# Swapping side chains on a minibinder for a Nocardia methyltransferase

The target is methylated-DNA--[protein]-cysteine S-methyltransferase from Nocardia.

Target sequence: MSSVAVAEFDTAIGLCAVAWTDAGVVQFRLPAVGRQPGGESGGDESGRDGTGGRDLPALRRGSGSVPAERIRYVEPSGVMADAVTAIRAHLTGTLDDLRWIPVDYRAQPEFHRAVYDITRAIDPGHTLTYGEVAARAGAPGAAQAVGQALGRNPIPLIVPCHRVLAADHGLHGFSAPGGIATKARLLEIERTSGFGEPTLF

Starting binder: MEEARRLLRKLFELARERGAIKYSDEEIDELVEDIVEEAEDDEEAEEFAKIVLRYLARQNGIEIPDEKLEEAIEEVR

Structure prediction before any mutation:
């Protein structure tokens, strides 16, 4: 297994990181602003987050952590420099579907990869329900399994799990880093339609 | 975070009373817990609640200006 390249960079929503190999992006990290959904919350209450530049989640590939000796922090070049530029622009409202960025989630289970493929086709400003994604993945009725797959999404934003909503249009079940406030924030940046004409509160 | 939970619950209950959201008591409880899990401290939980409430209100066709969000939080504090 080759080493993993990582670049950290500031965005309008905080510090992000991208991790990649020769095969493409293997992880994207949104700013951690508190406890992580999905079982990683226990130890962080000990006060380890300690700075205004919040710690990023541990780098993962498949089910395991990447050993520190295989991680190389580098300045992105080529397509990865272009990706960082596009992500920064996207998060300020100059939207990009980001589908041109090479990704590698082959280490993920077959069902998860199918879910990520479908999710990646959702344009900014548009959404699908978990049930619609399940049906397109060949597993109608498996909305909960879709939620689990999206909760383990290693490449949020580039694989836009925030664009998948519950059938009741609530924010339940969002498990990507950042949680439901991050989901709402990304949807607002992308000017997600379907809310109807506003009436002042 | 216990104080934040009470404040956030009151905020979403007020928003429901005023027609901005259509959530049951159980759904409000779940929403509050999700926000508190995401937030680092009480101040951040309040900030996240404003973001989430604005989003949810827009689903019902209601725009809540920042000034009104701040007024609502102070009203229930």
């Amino acid at each position: 297994m080759s080493s993993v390249a990582v670049a950290e960079f500031d965005t309008a929503i905080g510090l992000c990181a991208v991790a990649w190999t020769d095969a493409g992006v293997v992880q994207f990290r949104l700013p951690a602003v508190g406890r992580q959904p999905g079982g990683e919350s226990g130890g962080d209450e000990s006060g380890r987050d300690g700075t205004g530049g919040r710690d990023l989640p541990a780098l993962r590939r498949g089910s395991g952590s990447v050993p520190a000796e295989r991680i190389r922090y580098v300045e992105p070049s080529g397509v990865m420099a272009d990706a960082v530029t596009a992500i920064r622009a996207h998060l300020t409202g100059t939207l990009d579907d980001l589908r041109w960025i090479p990704v590698d989630y082959r280490a993920q289970p077959e069902f998860h990869r199918a879910v990520y493929d479908i999710t990646r086709a959702i344009d900014p400003g548009h959404t699908l329900t978990y049930g619609e994604v399940a049906a397109r993945a060949g597993a109608p009725g498996a909305a909960q399994a879709v939620g689990q797959a999206l909760g383990r999404n290693p490449i949020p934003l580039i694989v836009p799990c925030h664009r998948v909503l519950a059938a009741d249009h609530g924010l339940h079940g969002f498990s990507a880093p950042g949680g439901i406030a991050t989901k709402a924030r990304l949807l607002e940046i992308e000017r997600t339609s379907g809310f109807g004409e506003p009436t002042l509160f | 975070m216990e104080e934040a939970r009470r404040l956030l619950r009151k905020l979403f209950e007020l928003a429901r009373e005023r027609g901005a959201i259509k959530y049951s008591d159980e759904e409000i409880d779940e929403l509050v817990e999700d926000i508190v899990e995401e937030a680092e401290d009480d101040e951040e939980a309040e900030e996240f609640a404003k973001i989430v409430l604005r989003y949810l209100a827009r689903q019902n066709g209601i725009e809540i200006p920042d000034e009104k969000l701040e007024e609502a939080i102070e009203e229930v504090r």

All structures and outcomes here are computed predictions, and none has been confirmed by experiment.

## Round 1: E30→D/E63→K

E30→D/E63→K is predicted to destabilize the complex, so the starting design remains the current lead. In the binder's helix 2, E30 hydrogen-bonds to the target's H172, which the shorter aspartate no longer holds. In a binder loop, E63 shares a backbone hydrogen bond with the target's T199, whereas lysine only grazes that stretch. Either loss could be responsible.

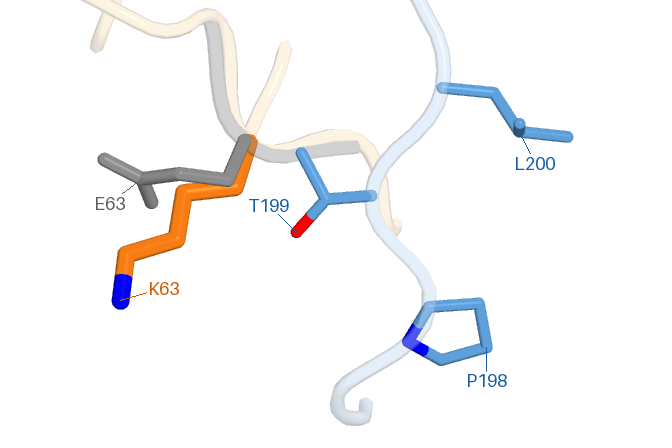
E63→K beside the target's P198, T199 and L200, with the old side chain gray, the new one orange and target residues blue. Dashes in these pictures mark polar contacts in a single prediction; only those that persist from model to model count as bonds in the text.

## Round 2: L31→Y/E40→V/G61→A

L31→Y/E40→V/G61→A is predicted to stabilize the complex greatly and becomes the current lead. In helix 2, L31 touches only the target's I180. Tyrosine keeps that contact, extends to L171 and H172, and hydrogen-bonds to the L171 backbone, a good use of a ring tipped with a hydroxyl.

In the binder's loops, V40 removes a negative charge near the target's D49, and A61 gains a backbone hydrogen bond to the target's T199. All three are plausible contributors.

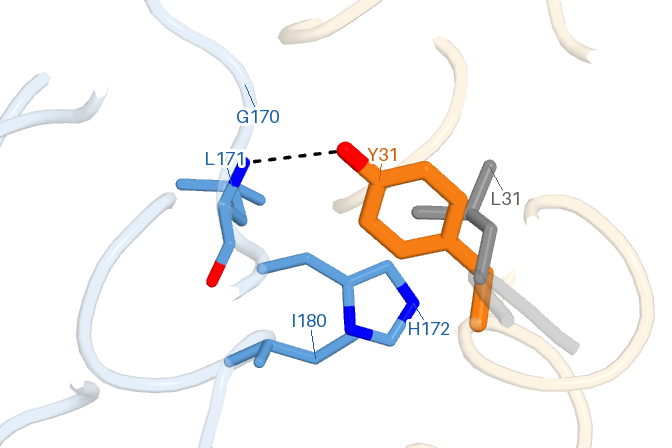
L31→Y with the target's G170, L171, H172 and I180.

## Round 3: V40→E/I51→E/A57→F

With V40→E/I51→E/A57→F, the complex is predicted to be far less stable, and the swaps are dropped. I51, in helix 3, rests against the target's A184, while glutamate scarcely touches it. Neither E40 nor F57 holds a contact, and the binder's I35 and L56 lose theirs with the target's I180 and L171. A charge replacing nonpolar packing at position 51 is a likely culprit, though it is not tested alone.

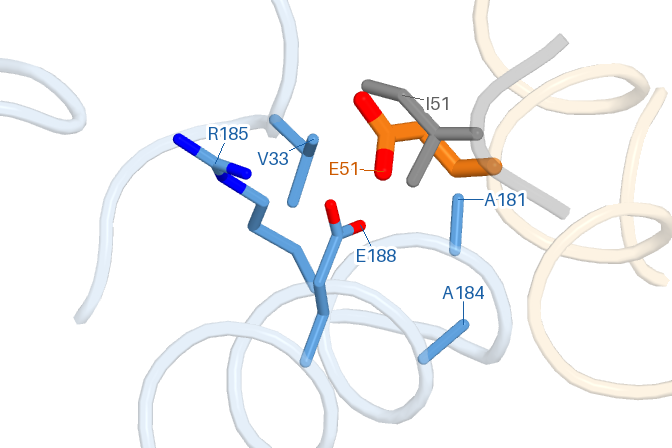
I51→E with the target's V33, A181, A184, R185 and E188.

## Round 4: A39→Y/R54→Y

A39→Y/R54→Y is predicted to destabilize the complex severely and is discarded. The variant has no reliable bound pose, so only the old contacts offer clues. The binder's R54, in helix 3, forms a salt bridge with the target's E188 that tyrosine cannot reproduce. Loop residue A39 lies just beside the target's G34, where a large ring might not fit.

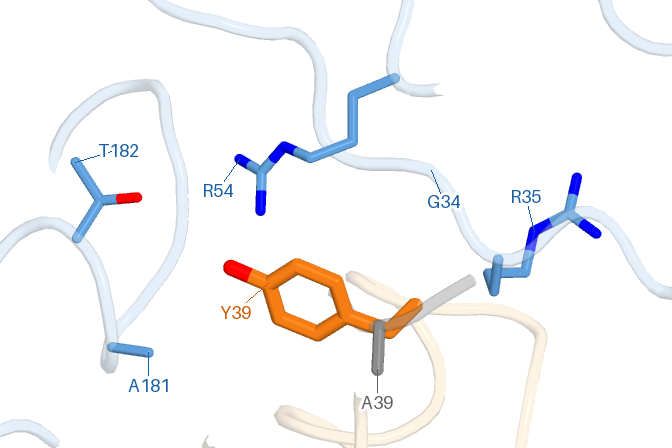
A39→Y, laid onto the earlier design's pose, with the target's G34, R35, R54, A181 and T182.

## Round 5: R18→E/E44→V

R18→E/E44→V is also predicted to destabilize the complex heavily, leaving the current lead in place. Again the binder cannot be placed with confidence. R18, in helix 1, lies against the target's F201, and glutamate may be a poorer partner for that ring. E44, in helix 3, only brushes the target's G52 and R54. The cause remains uncertain.

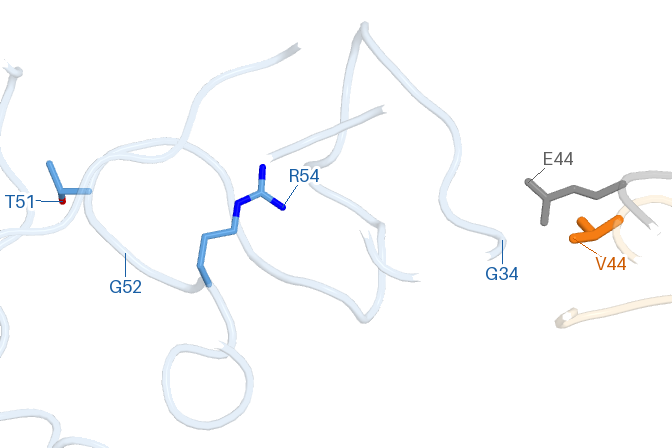
E44→V with the target's G34, T51, G52 and R54.

## Round 6: A39→S

A39→S is predicted to destabilize the complex and is not kept. Like alanine, serine merely skims the target's G34. The clearer change is next door, where the binder's E38 loses its packing against the target's A181 and its hydrogen bonds to T182. This loop position may matter through how it positions its neighbor.

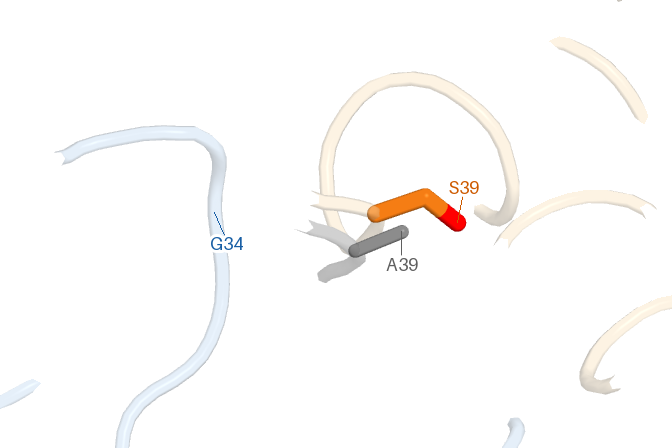
A39→S beside the target's G34.

## Round 7: E38→V

For E38→V, the prediction is a large destabilization, and glutamate stays. From the end of helix 2, E38 hydrogen-bonds to the backbone of the target's I180, A181 and T182, and to the T182 side chain. These residues begin a helix, where exposed backbone NH groups welcome a negative charge. Valine cannot cap a helix this way and touches only the target's G178. This single swap points to E38 as an anchor.

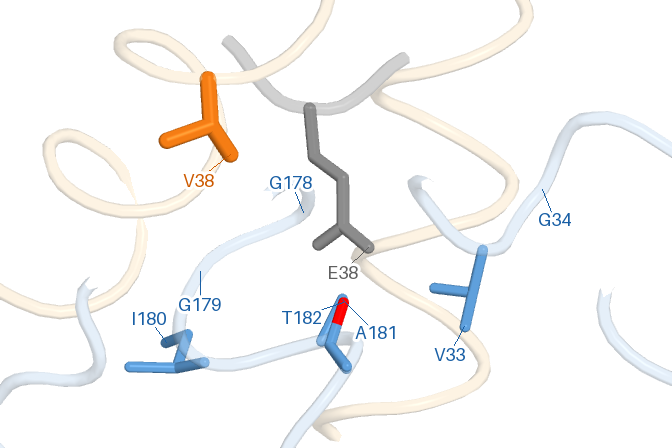
E38→V with the target's V33, G34 and G178 through T182.

## Round 8: Q59→K

Q59→K is predicted to make the complex less stable and is set aside. Q59, in helix 3, leans on the target's H169. Lysine keeps that contact, adds the target's G170 and F195, and hydrogen-bonds to the D168 backbone. These gains do not explain the outcome, though confining a long, charged side chain may cost more than they repay.

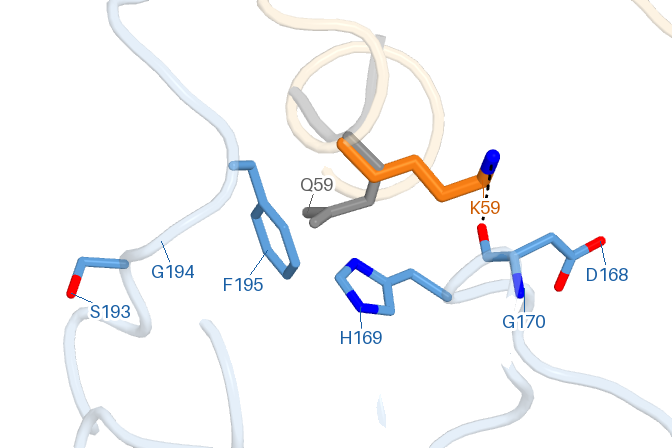
Q59→K with the target's D168, H169, G170, S193, G194 and F195.

## Round 9: V40→A

V40→A is predicted to leave the stability of the complex essentially unchanged, and the current lead keeps valine. Both side chains sit at the fringe near the target's G34, touching it only lightly. Valine's extra bulk therefore seems to have added little in round 2, although removing the glutamate may still have helped.

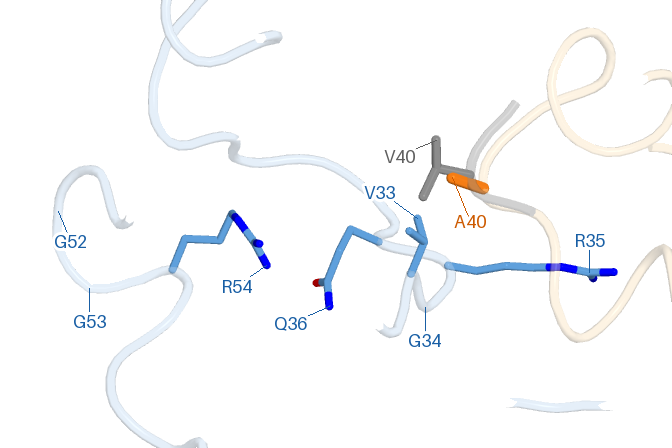
V40→A with the target's V33 through Q36 and G52 through R54.

## Round 10: V36→A/F48→Y/P65→E

V36→A/F48→Y/P65→E is predicted to destabilize the complex sharply, and none of it carries forward. In helix 3, Y48 preserves phenylalanine's contact with the target's A181 and adds packing and a hydrogen bond at the target's V33. The binder's position 36 has no lasting contact either way, while E65 gives up proline's faint touch on the target's F201. The contacts do not account for so large a loss, which might arise within the binder's own fold.

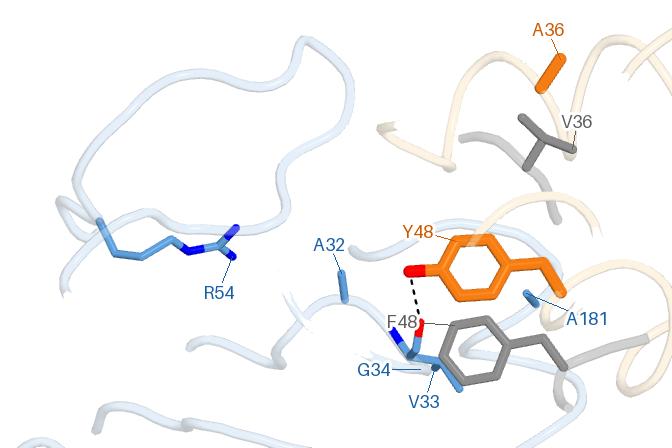
F48→Y and V36→A with the target's A32, V33, G34, R54 and A181.

## Round 11: Q59→A

Q59→A is predicted to stabilize the complex, giving a new current lead. Alanine trades glutamine's contact with the target's H169 for one with F195. Elsewhere, the binder's Y55, P65 and E27 gain packing against the target's F195, L200 and H172, respectively. Taken with the lysine result, this suggests that a small residue here lets the surrounding surfaces settle together.

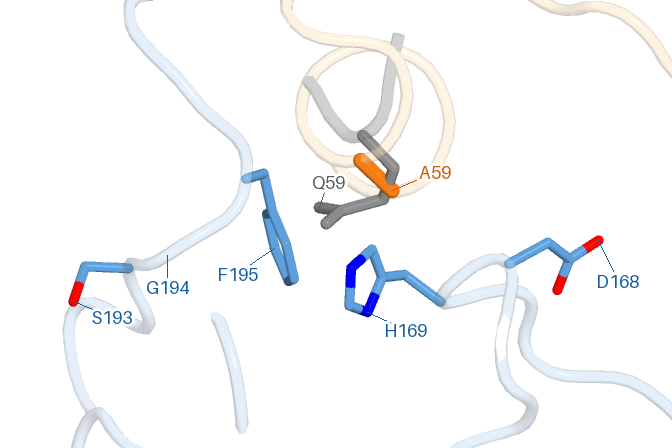
Q59→A with the target's D168, H169, S193, G194 and F195.

## Round 12: F48→R

F48→R is predicted to destabilize the complex, so phenylalanine stays. Arginine still touches the target's A181 and hydrogen-bonds to its V33 backbone, but brings a positive charge near its R35. The binder's E44 gains a salt bridge to that same arginine, yet E38 loses its hydrogen bonds to the target's I180 and A181. Repulsion and a disturbed helix cap probably outweigh the gains.

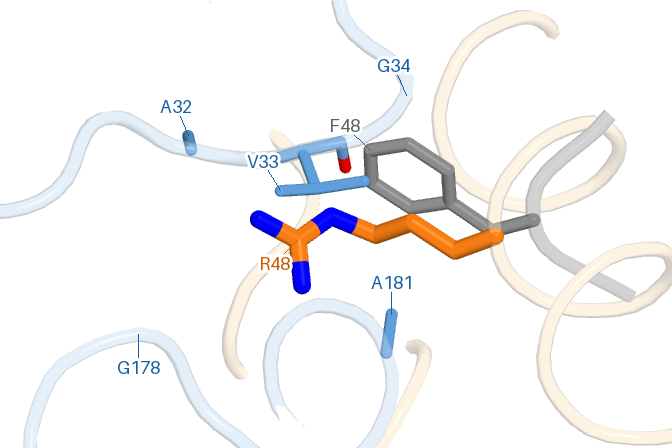
F48→R with the target's A32, V33, G34, G178 and A181.

## Round 13: E30→W

Lower stability is predicted for the complex with E30→W, which is rejected. In the current lead, E30 only grazes the target's H172. Tryptophan presses against it, and the binder's E27 no longer lies near the like charge of the target's D168. Both changes look helpful, so the contacts leave this outcome unexplained.

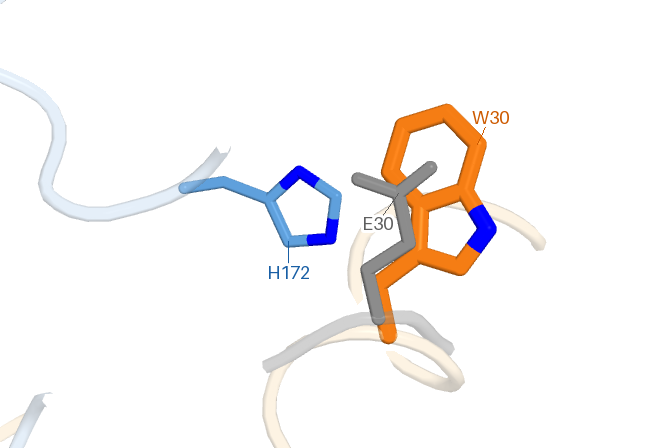
E30→W beside the target's H172.

## Round 14: E30→K

E30→K is predicted neither to stabilize nor to destabilize the complex appreciably, and it is not adopted. Lysine settles against the target's H172 while the binder's E27 lets go of it, perhaps an even exchange. Since reversing the charge is tolerated, position 30 seems not to need an acid in this design.

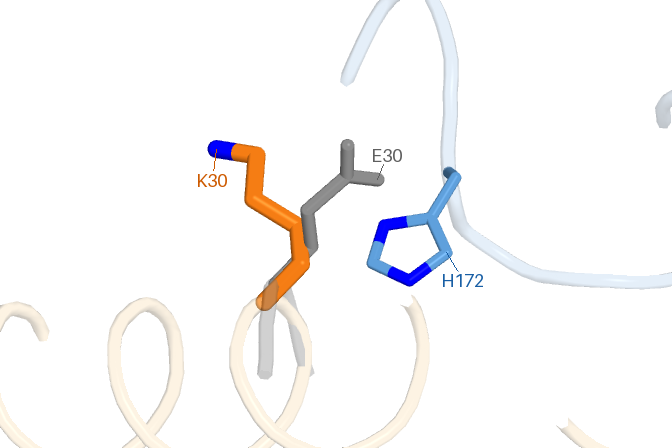
E30→K beside the target's H172.

## Round 15: E27→R/I51→V

E27→R/I51→V is predicted to stabilize the complex and takes over as the current lead. In helix 2, E27 hydrogen-bonds to the target's H172 but sits near its negatively charged D168. Arginine gives up that bond, keeps the packing and removes the repulsion. V51, like isoleucine, rests on the target's A184 and R185. Charge relief is an appealing explanation, but the two swaps are not separated.

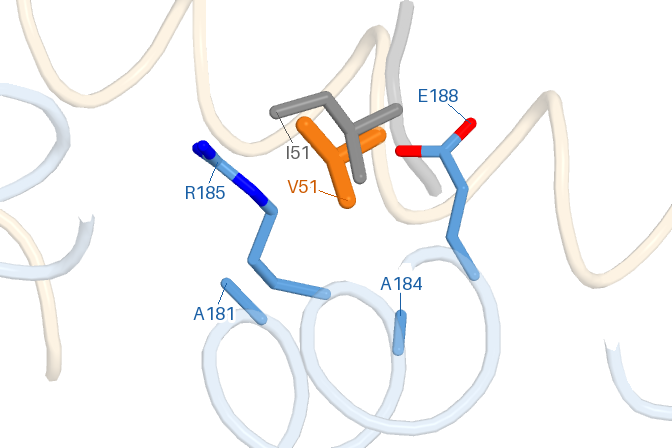
I51→V with the target's A181, A184, R185 and E188.

## Round 16: A20→R/Y31→L/E38→K

A20→R/Y31→L/E38→K is predicted to destabilize the complex drastically and is abandoned. No trustworthy pose emerges. Arginine replaces a small loop residue that lies against the target's F201, leucine cannot make Y31's hydrogen bonds to the target's L171 and H172 backbone, and lysine removes the E38 cap. Any of these could do damage.

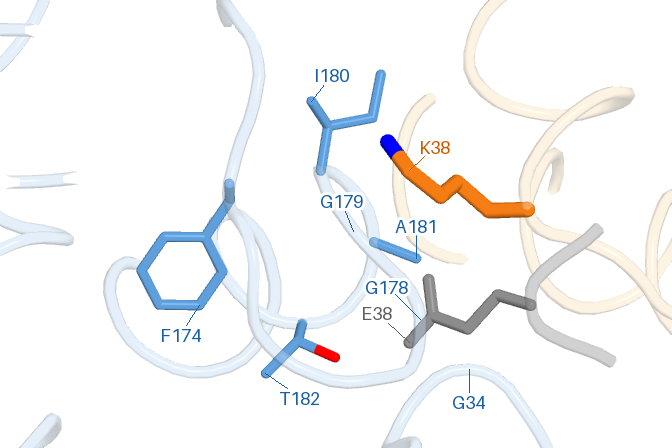
E38→K with the target's G34, F174 and G178 through T182.

## Round 17: E38→K/A39→D/E63→Q

A much less stable complex is predicted for E38→K/A39→D/E63→Q, so the current lead stands. K38 touches only the target's G178, as valine did, and its positive charge is ill suited to the start of a helix. D39 makes no steady contact. Q63 retains glutamate's packing on the target's L200 and its backbone hydrogen bonds to T199 and F201. Given round 7, the lost cap is the likeliest cause.

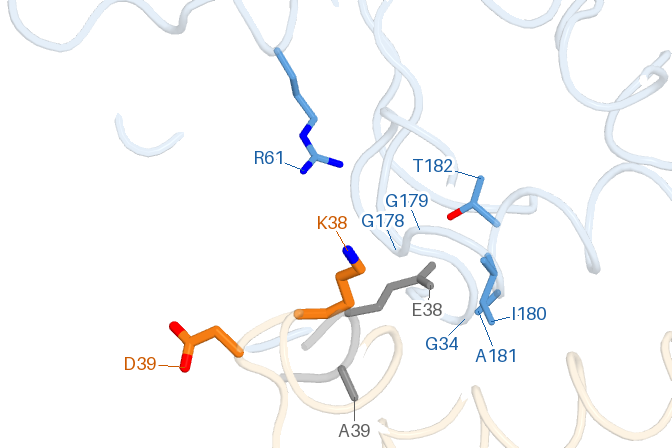
E38→K and A39→D with the target's G34, R61 and G178 through T182.

## Round 18: L56→I

L56→I is predicted to destabilize the complex by a wide margin, and leucine is retained. Both side chains reach from helix 3 to the target's L171, so the contacts offer no explanation. Isoleucine branches closer to the backbone, which may strain the helix or alter the fit.

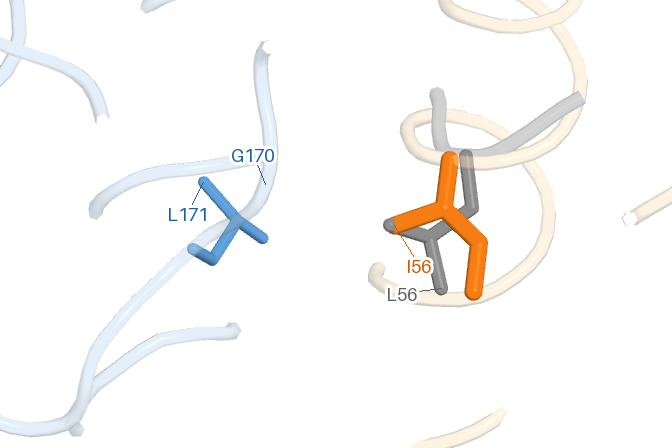
L56→I with the target's G170 and L171.

## The resulting design

The best design overall is the lead from round 15. It carries E27→R/L31→Y/E40→V/I51→V/Q59→A/G61→A and is predicted, with a confidently modelled interface, to form a far more stable complex than the starting binder.

Final binder: MEEARRLLRKLFELARERGAIKYSDERIDEYVEDIVEEAVDDEEAEEFAKVVLRYLARANAIEIPDEKLEEAIEEVR

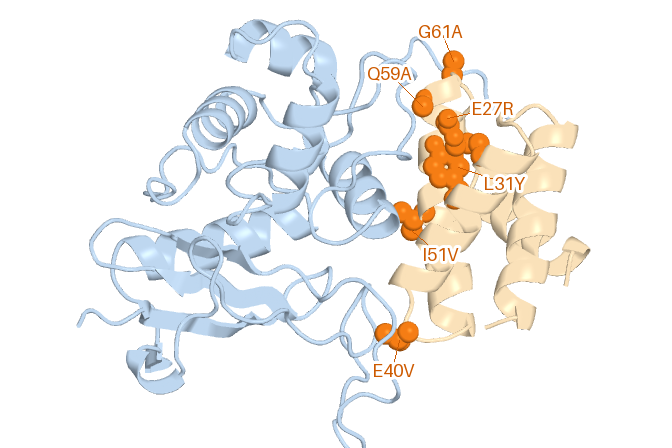
The final complex, with the target pale blue, the binder pale orange and side chains that differ from the start as orange spheres.

## What this target wants from a binder

The predictions favor a glutamate at binder position 38, capping the target helix at I180 through T182. Around it, they favor nonpolar packing from the binder's I35, F48, V51, V52, Y55 and L56 across the target's L171, I180, A181, A184 and L187. Position 56 prefers leucine to isoleucine, and position 59 does best with alanine among the residues tried.

Other favored features are supported only by combined swaps or modelled contacts. These are a tyrosine at 31 that bonds to the target's L171 and H172 backbone, an arginine at 54 facing its E188, and an arginine rather than an acid at 27, near its D168. The binder's A61 and E63 pair by their backbones with the target's tail, while R18, A20, I62 and I64 gather around the target's F201.

The predictions argue against replacing E38, against serine at 39 or arginine at 48, both of which loosen the cap, and against lysine at 59 or tryptophan at 30. The last two add contacts yet lower predicted stability, so touching more of this target is not enough.